Student: The target is DNA-directed RNA polymerase subunit Rpo4 from Nanoarchaeota: MEIGEKKIISLGYTREILKKIKEKRDLSYIEERTLKYIDSVYKLSQDKEEKILNKLNEINIKDELKIQILTLLPKNEEELRAILYTNTLAKEDMEKILNIIKDV

The starting nanobody, numbered sequentially, is: EVQLQESGGGLVQAGGSLRLSCAASGRTLLILIMGWFRQAPGKEREFVAEIAVKGGETYYADSVKGRFTISRDNAKNTVYLQMNSLKPEDTAVYYCAARVIDPGLTWYWGQGTQVTVSS

Modelled complex:
Amino acid sequence: MEIGEKKIISLGYTREILKKIKEKRDLSYIEERTLKYIDSVYKLSQDKEEKILNKLNEINIKDELKIQILTLLPKNEEELRAILYTNTLAKEDMEKILNIIKDV
Amino acid sequence: EVQLQESGGGLVQAGGSLRLSCAASGRTLLILIMGWFRQAPGKEREFVAEIAVKGGETYYADSVKGRFTISRDNAKNTVYLQMNSLKPEDTAVYYCAARVIDPGLTWYWGQGTQVTVSS
């Protein structure tokens, strides 16, 4: 579902690329550490990631923020504001994001 | 955008100790791993140590195992490198590094701090 005009490269996508490379050759030290670290911090399945991303695409936010939200899964407004940093977002859109994440 | 500022470098005699610090600022929530690399003149930058922000797992280059210890102050977004039993071959510019959540998973770098170990 990340097909079309927009491509968002999540940690989940990076993990799948590294796994495909590993099928063909040994991973470098850096690649193995990357894969191990992604496995420890990125919890979403491909199906859940796709559903969340489809809903996030209806909100006018930068692709980088979508990736960060997918990875960090903010539980409340305080956590989401930390991810947004200097980016502004209407309160209604913040509530939508938090509701989308709550279903996970 | 993440900014890293190192401190604690200097001149020390062989066998001595030195403690480096690195403070992270900016979008620190994005940081997955903090660590240290070093570069001696005419050589490639090499990995020294890293610590995962979540869980605190550490990893070290073989050349420094047992002599260097990386730690993190979670409340201050600061990592430390305790360097003991220093040798002349430890002489290098030490760079703080952070790996952040972005598509590249690349390292962000500080400006470096000089460590010189005299014999």
């Amino acid at each position: 579902m990340e097909i079309g005009e927009k491509k968002i490269i999540s940690l989940g996508y990076t993990r799948e690329i590294l796994k495909k490379i590993k099928e063909k050759r040994d991973l470098s030290y850096i690649e193995e550490r990357t894969l191990k670290y992604i496995d420890s911090v990125y919890k979403l399945s491909q199906d859940k990631e796709e559903k969340i991303l489809n809903k996030l695409n209806e909100i006018n936010i930068k692709d980088e923020l979508k990736i960060q939200i997918l990875t960090l899964l903010p539980k409340n407004e305080e956590e989401l504001r930390a991810i947004l940093y200097t980016n502004t977002l209407a309160k209604e859109d913040m509530e939508k994001i938090l509701n989308i994440i709550k279903d996970v | 955008e993440v900014q890293l500022q190192e401190s604690g470098g200097g001149l020390v005699q062989a066998g001595g100790s030195l403690r480096l610090s690195c403070a992270a600022s900016g979008r620190t929530l994005l940081i997955l791993i903090m660590g240290w690399f070093r570069q001696a003149p005419g050589k490639e930058r090499e990995f020294v140590a890293e610590i995962a922000v979540k869980g605190g797992e550490t990893y070290y280059a073989d050349s420094v195992k047992g002599r260097f210890t990386i730690s993190r102050d979670n409340a201050k977004n600061t990592v430390y490198l305790q360097m003991n039993s220093l040798k002349p071959e430890d002489t290098a510019v030490y760079y703080c590094a952070a790996r952040v959540i972005d598509p590249g998973l690349t390292w962000y770098w500080g400006q470096g701090t000089q460590v010189t170990v005299s014999s």

Tutor: All structures and binding effects here are computed, not measured.

Student: After the binder change I33->V, how well does the first candidate bind?

Tutor: Probably far better, so it becomes the parent, the design that new changes build on. Valine keeps isoleucine's packing against target Y37, while binder K54 gains a hydrogen bond to the backbone of target S40, despite nearing the like-charged target K43. The smaller side chain may let the binder settle closer.

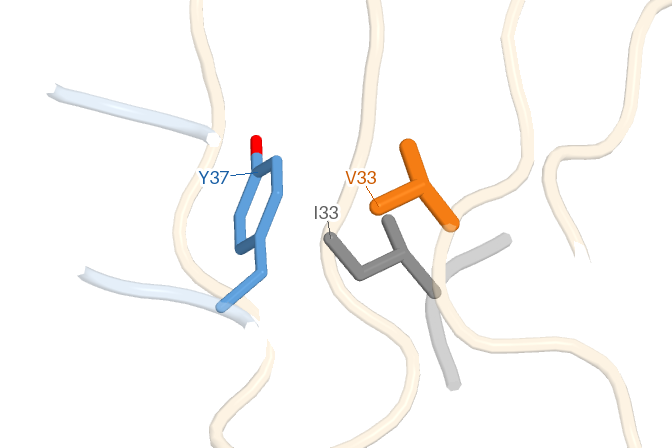
I33->V beside target Y37, with the old side chain gray, the new one orange and target residues blue. Here and below, any dashes link polar atoms that lie close in one sampled model; the description keeps to bonds found in a majority of the models.

Student: Can L30->I, Y59->H, R99->W and G104->R together be regarded as beneficial?

Tutor: No, they are predicted to be very detrimental. In the parent, binder L30 touches target Q68, binder Y59 lies against target Y29 and R33, and binder R99 hydrogen-bonds to target T34. The candidate cannot be placed reliably, so which contacts suffer is unknown.

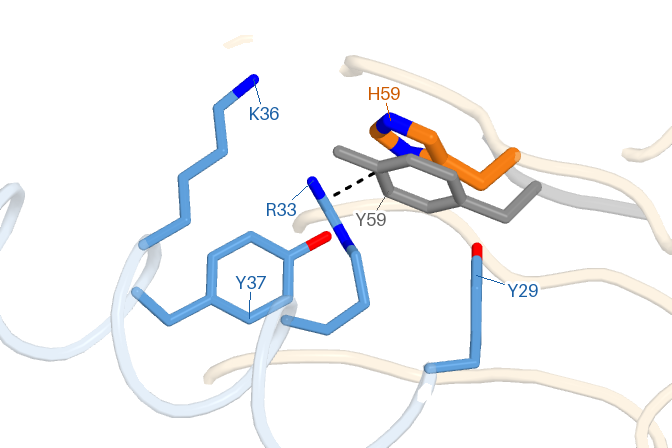
Y59->H with target Y29, R33, K36 and Y37.

Student: Following I101->V, how does the binder compare with the parent?

Tutor: It is predicted to bind far worse. I101, in the binder's CDR3 loop, nestles against target L11, T71 and L72. Valine is a carbon shorter and may underfill this largely nonpolar patch, though no dependable pose confirms that.

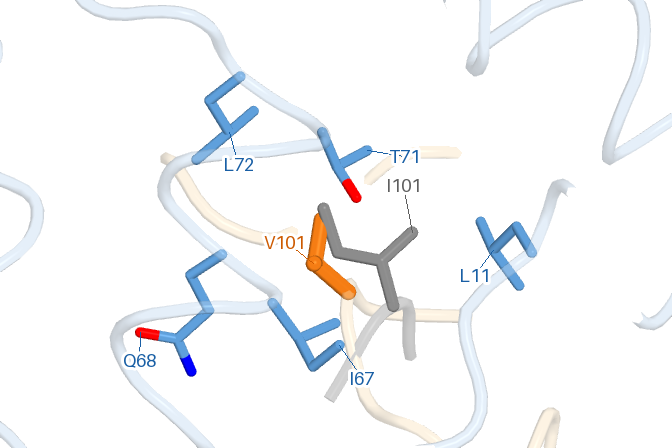
I101->V among target L11, I67, Q68, T71 and L72.

Student: True or false: the candidate with V33->I and R99->F binds less tightly than the parent.

Tutor: True, much less tightly in the prediction. Binder F99 trades arginine's hydrogen bond for packing against target T34 and Y37. The binder shifts, gaining contacts with target Y29 and I30 but losing CDR1 contacts with target Q68, L72 and V41. Undoing the helpful valine could explain the loss, so phenylalanine cannot be singled out.

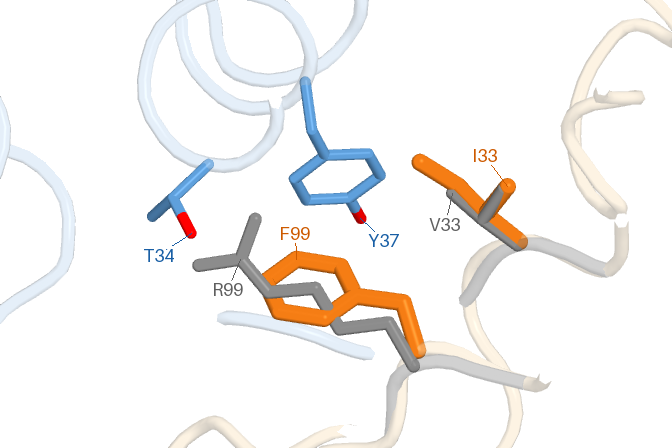
R99->F and V33->I near target T34 and Y37, with the old binder laid onto the new pose.

Student: Which direction does binding move with R27->S and P103->I?

Tutor: Sharply downward, by prediction. Binder R27 hydrogen-bonds to target Q68 and the backbone of target I83 and rests on target Y85, while binder P103 meets target E64 and I67. Serine probably lacks arginine's reach, but the new placement is uncertain and either change could be responsible.

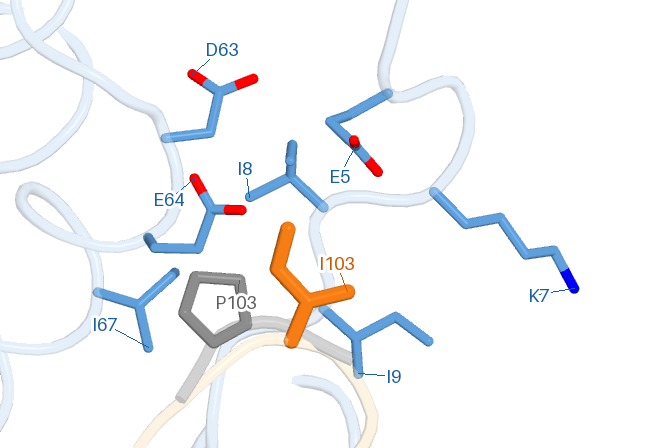
P103->I near target K7, I8, I9, E64 and I67.

Student: After E57->D, R99->F, I101->V and P103->F, how well does it bind?

Tutor: Probably far less well. The shorter binder D57 loses a salt bridge to target K36. Binder F99 finds target T34 and Y37, and binder F103 finds target K6 and E64, but the pose moves and CDR1 again gives up contacts. The set also includes I101->V, already unfavorable alone.

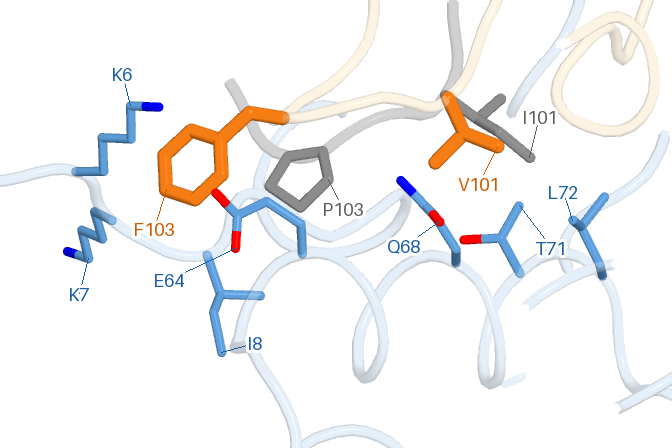
I101->V and P103->F with target K6, E64, Q68, T71 and L72.

Student: Can L30->F with D102->A be considered helpful?

Tutor: No, the pair is expected to hurt badly. Binder L30 sits against target Q68, where a ring may be too bulky. Binder D102 has no steady partner but might shape its loop. Without a trustworthy pose, both explanations are guesses.

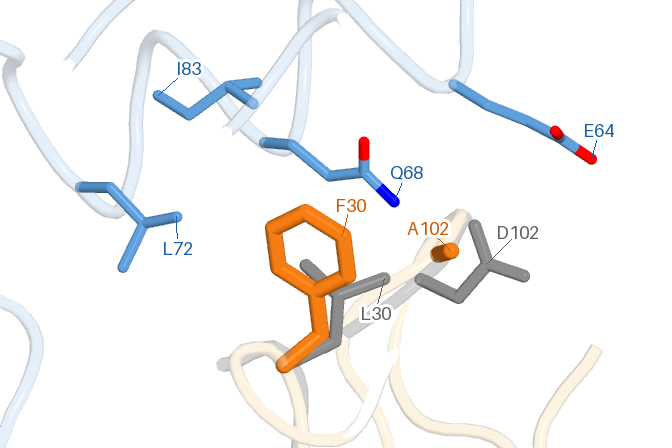
L30->F and D102->A near target E64, Q68, L72 and I83.

Student: Following E50->W, R99->Y, I101->H and L105->I, how does the candidate compare?

Tutor: Its computed binding is far worse than the parent's. Tryptophan cannot keep binder E50's salt bridge to target R33, and histidine brings polarity to the patch under binder I101. The parent's contacts from R99 to target T34 and from L105 to target L11 and T14 are also at stake. No clear pose emerges to separate these effects.

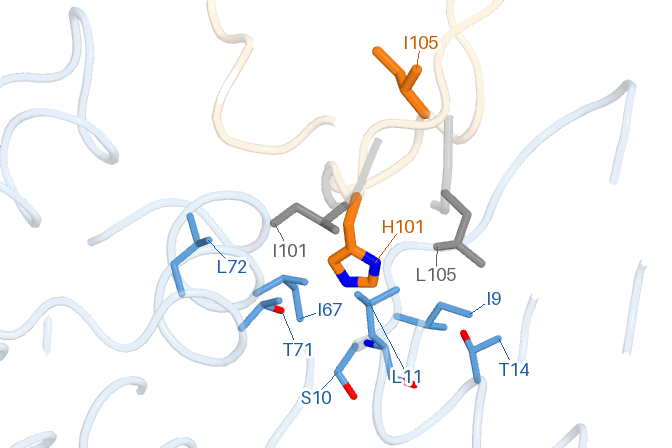
I101->H and L105->I, laid onto the earlier design's pose, near target L11, T14, T71 and L72.

Student: True or false: with R99->L and P103->G, it binds less tightly than the parent.

Tutor: False; it is predicted to bind far more tightly and becomes the parent. Binder L99 exchanges the hydrogen bond to target T34 for nonpolar packing on the ring of target Y37. Binder G103 gives up proline's packing on target E64 and I67 for a backbone-to-backbone hydrogen bond with target I9, plausibly helped by glycine's flexibility and free amide hydrogen. The pose shifts, shedding some CDR1 contacts while binder R27, L32 and F37 reach target A82, T71 and I30, respectively. The credit belongs to the pair.

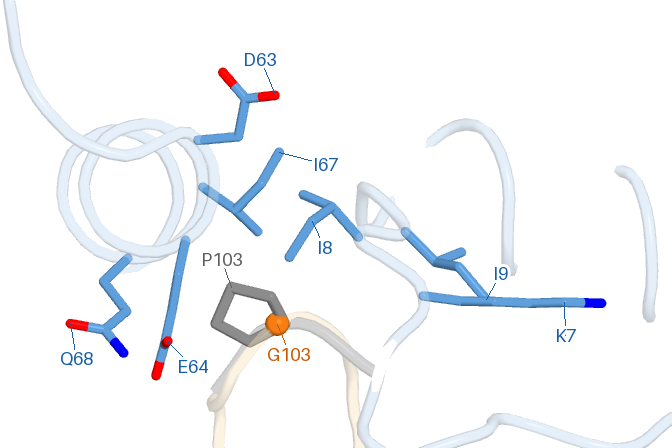
P103->G with target K7, I8, I9, E64 and I67.

Student: Which way does binding move with L30->A, G103->W, G104->Y and L105->Y?

Tutor: Steeply downward in the prediction. Binder G103 and G104 lie close to target I9, and binder L105 fits against target L11, T34 and I38. Three aromatic rings may crowd this stretch, and alanine may fall short of target Q68, but the candidate's position is unresolved.

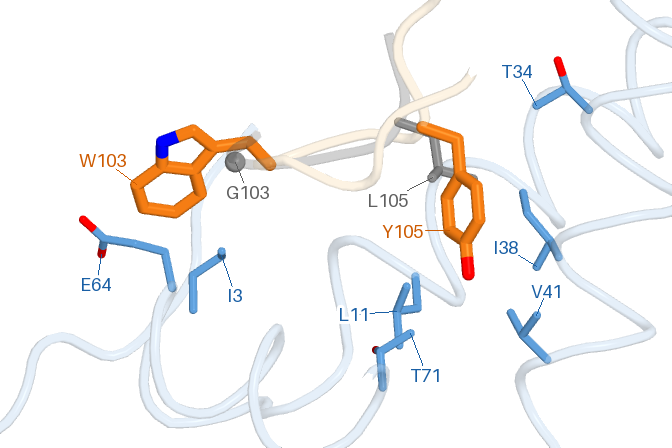
L105->Y and G103->W near target L11, T34, I38 and E64.

Student: After R27->L, Y59->H, L99->R and D102->G, how well does it bind?

Tutor: Probably far less well than the parent. Leucine cannot reproduce binder R27's hydrogen bonds to the backbone of target A82 and I83, and arginine returns a charge where binder L99 meets target Y37. Both are plausible costs, with no reliable structure to check them against.

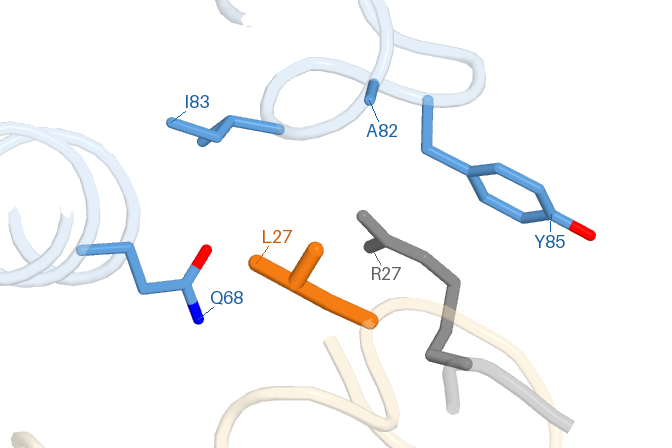
R27->L beside target Q68, A82, I83 and Y85.

Student: Can D102->S, G103->R, G104->R and L105->S be regarded as beneficial?

Tutor: No, they are computed to be highly detrimental. In the parent, the backbone of this stretch bonds to target Q68 and I9. Replacing its glycines may disturb that shape, while serine removes binder L105's nonpolar bulk. The candidate finds no convincing placement.

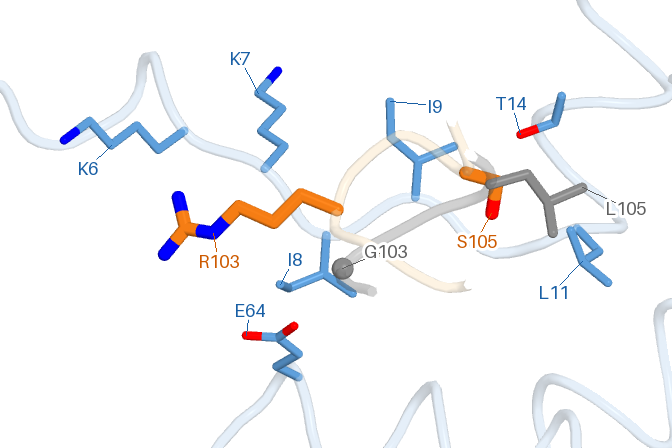
G103->R and L105->S with target K7, I9, L11, T14 and E64.

Student: Following V53->W, E57->D, L99->F and D102->T, how does it compare with the parent?

Tutor: It is expected to bind far worse. Binder V53 and E57 have no steady contacts to lose, whereas binder L99 and D102 engage target Y37 and Q68. Phenylalanine may fit less well than leucine, but with four changes and an uncertain pose, the contacts don't settle it.

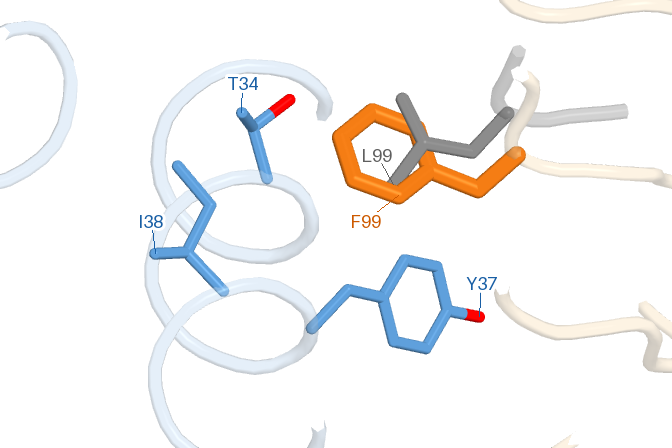
L99->F near target T34, Y37 and I38.

Student: True or false: R27->K, L30->I, K54->R and W107->Y together weaken binding.

Tutor: True, and the predicted loss is large. Binder W107 lies against target I30 and R33 and hydrogen-bonds to target T34, a combination tyrosine may miss. Lysine likewise lacks the branched hydrogen-bonding group of binder R27. These conservative changes yield no dependable pose, suggesting that exact shape matters.

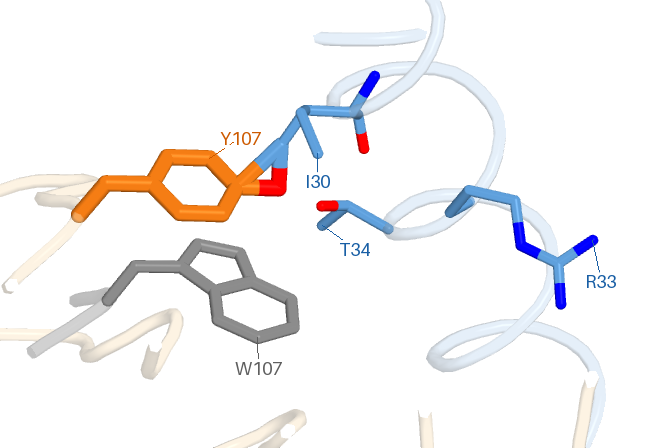
W107->Y beside target I30, R33 and T34.

Student: Which direction does binding move with E57->S?

Tutor: Nowhere much; predicted binding stays about level, and the parent is kept. Binder E57 once paired with target K36, but in this parent's pose it has no steady contact, and serine makes none either.

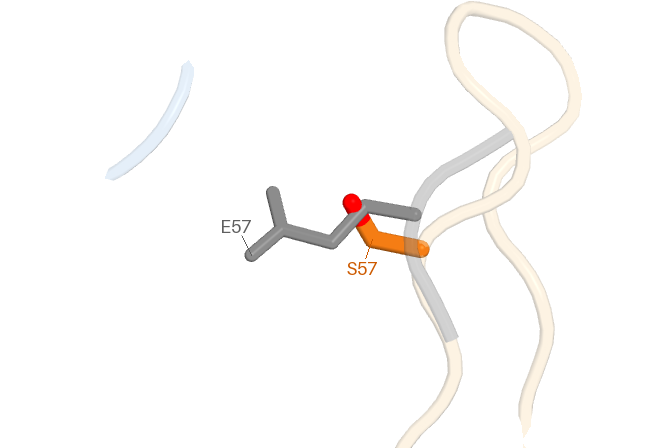
E57->S, with no target residue close enough to be drawn.

Student: After Y59->H and I101->V, how well does it bind?

Tutor: Probably less well. Binder position 59 only grazes the target with either residue. Binder V101 keeps target Q68, T71 and L72 but loses target I67, which fits the earlier suggestion that valine underfills this patch, although histidine may contribute.

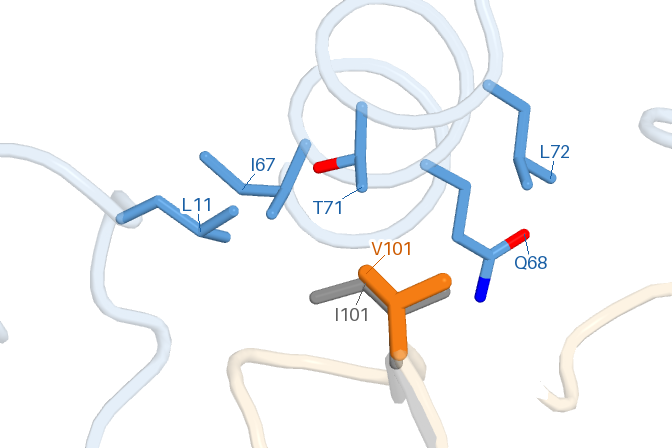
I101->V with target L11, I67, Q68, T71 and L72.

Student: Can A52->K, K54->R, D102->G and T106->E be considered beneficial?

Tutor: Yes, they improve predicted binding, and this becomes the parent. Where alanine had no steady contact, binder K52 hydrogen-bonds to target S40 and leans on target V41. Binder R54 packs against target L72 and bonds to its backbone, where lysine only brushed it. Binder G102 keeps the backbone bond to target Q68, though binder L30 loses touch with that residue, and binder position 106 stays unengaged. Longer reach from CDR2 may explain the gain, but no change is isolated.

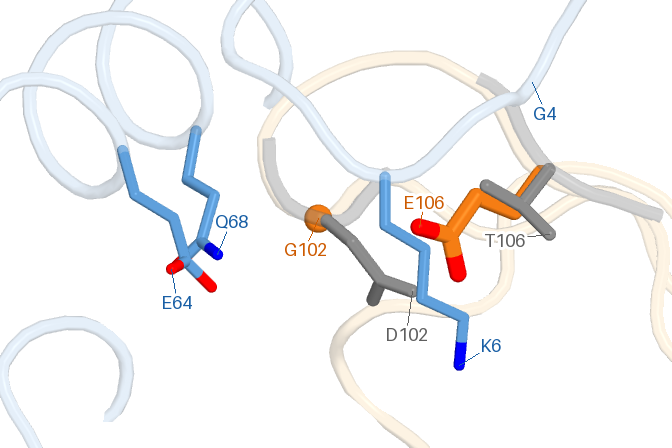
D102->G and T106->E near target G4, K6, E64 and Q68.

Student: Following E50->R, how does the binder compare with the parent?

Tutor: It is predicted to bind far worse. Binder E50 forms a salt bridge with target R33, whereas arginine makes no steady contact and is probably repelled. Binder E46 also leaves target Y29, and binder L30's return to target Q68 does not compensate.

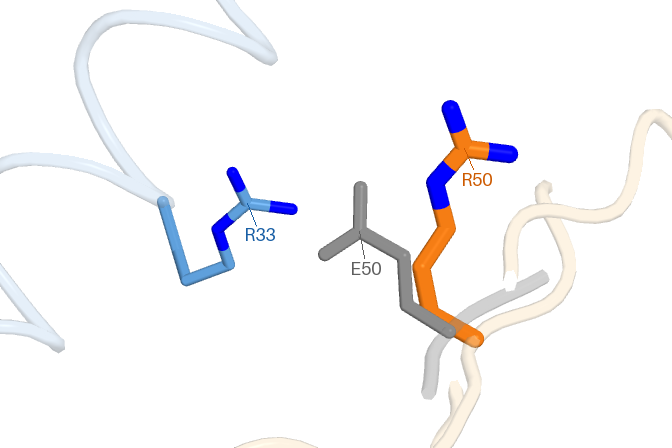
E50->R beside target R33.

Student: Which design is best overall?

Tutor: The one carrying I33->V, A52->K, K54->R, R99->L, D102->G, P103->G and T106->E. It has a confidently modelled interface and is predicted to bind far better than the start: EVQLQESGGGLVQAGGSLRLSCAASGRTLLILVMGWFRQAPGKEREFVAEIKVRGGETYYADSVKGRFTISRDNAKNTVYLQMNSLKPEDTAVYYCAALVIGGGLEWYWGQGTQVTVSS

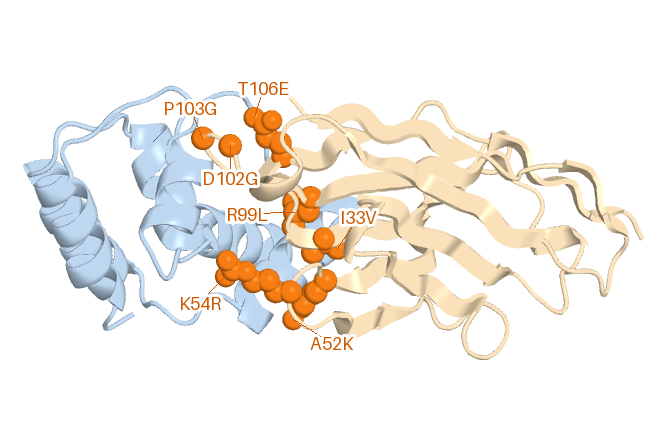
The final complex, with the target pale blue, the binder pale orange and side chains that differ from the start as orange spheres.

Student: What does this target want from a binder?

Tutor: The clearest preferences come from single changes. The predictions favor valine over isoleucine at binder 33 against target Y37, an acid at binder 50 facing target R33, and isoleucine's full bulk at binder 101 against target I67, T71 and L72. Binder 57 tolerates serine.

Grouped changes suggest leucine at binder 99 on target Y37, glycine at binder 103 for backbone pairing with target I9, and long hydrogen-bond donors at binder 52 and 54, reaching target S40 and L72. Binder R27 supplies a bond to the target's backbone, L105 nonpolar packing, and W107 and the framework's F37 and F47 aromatic cover around target Y29 and I30.

The predictions disfavor reversing the charge at binder 50 or shortening 101. Candidates with an aromatic at binder 99, bulky residues at 103 or 104, or replacements of R27, L105 or W107 also fare poorly, though always alongside other changes.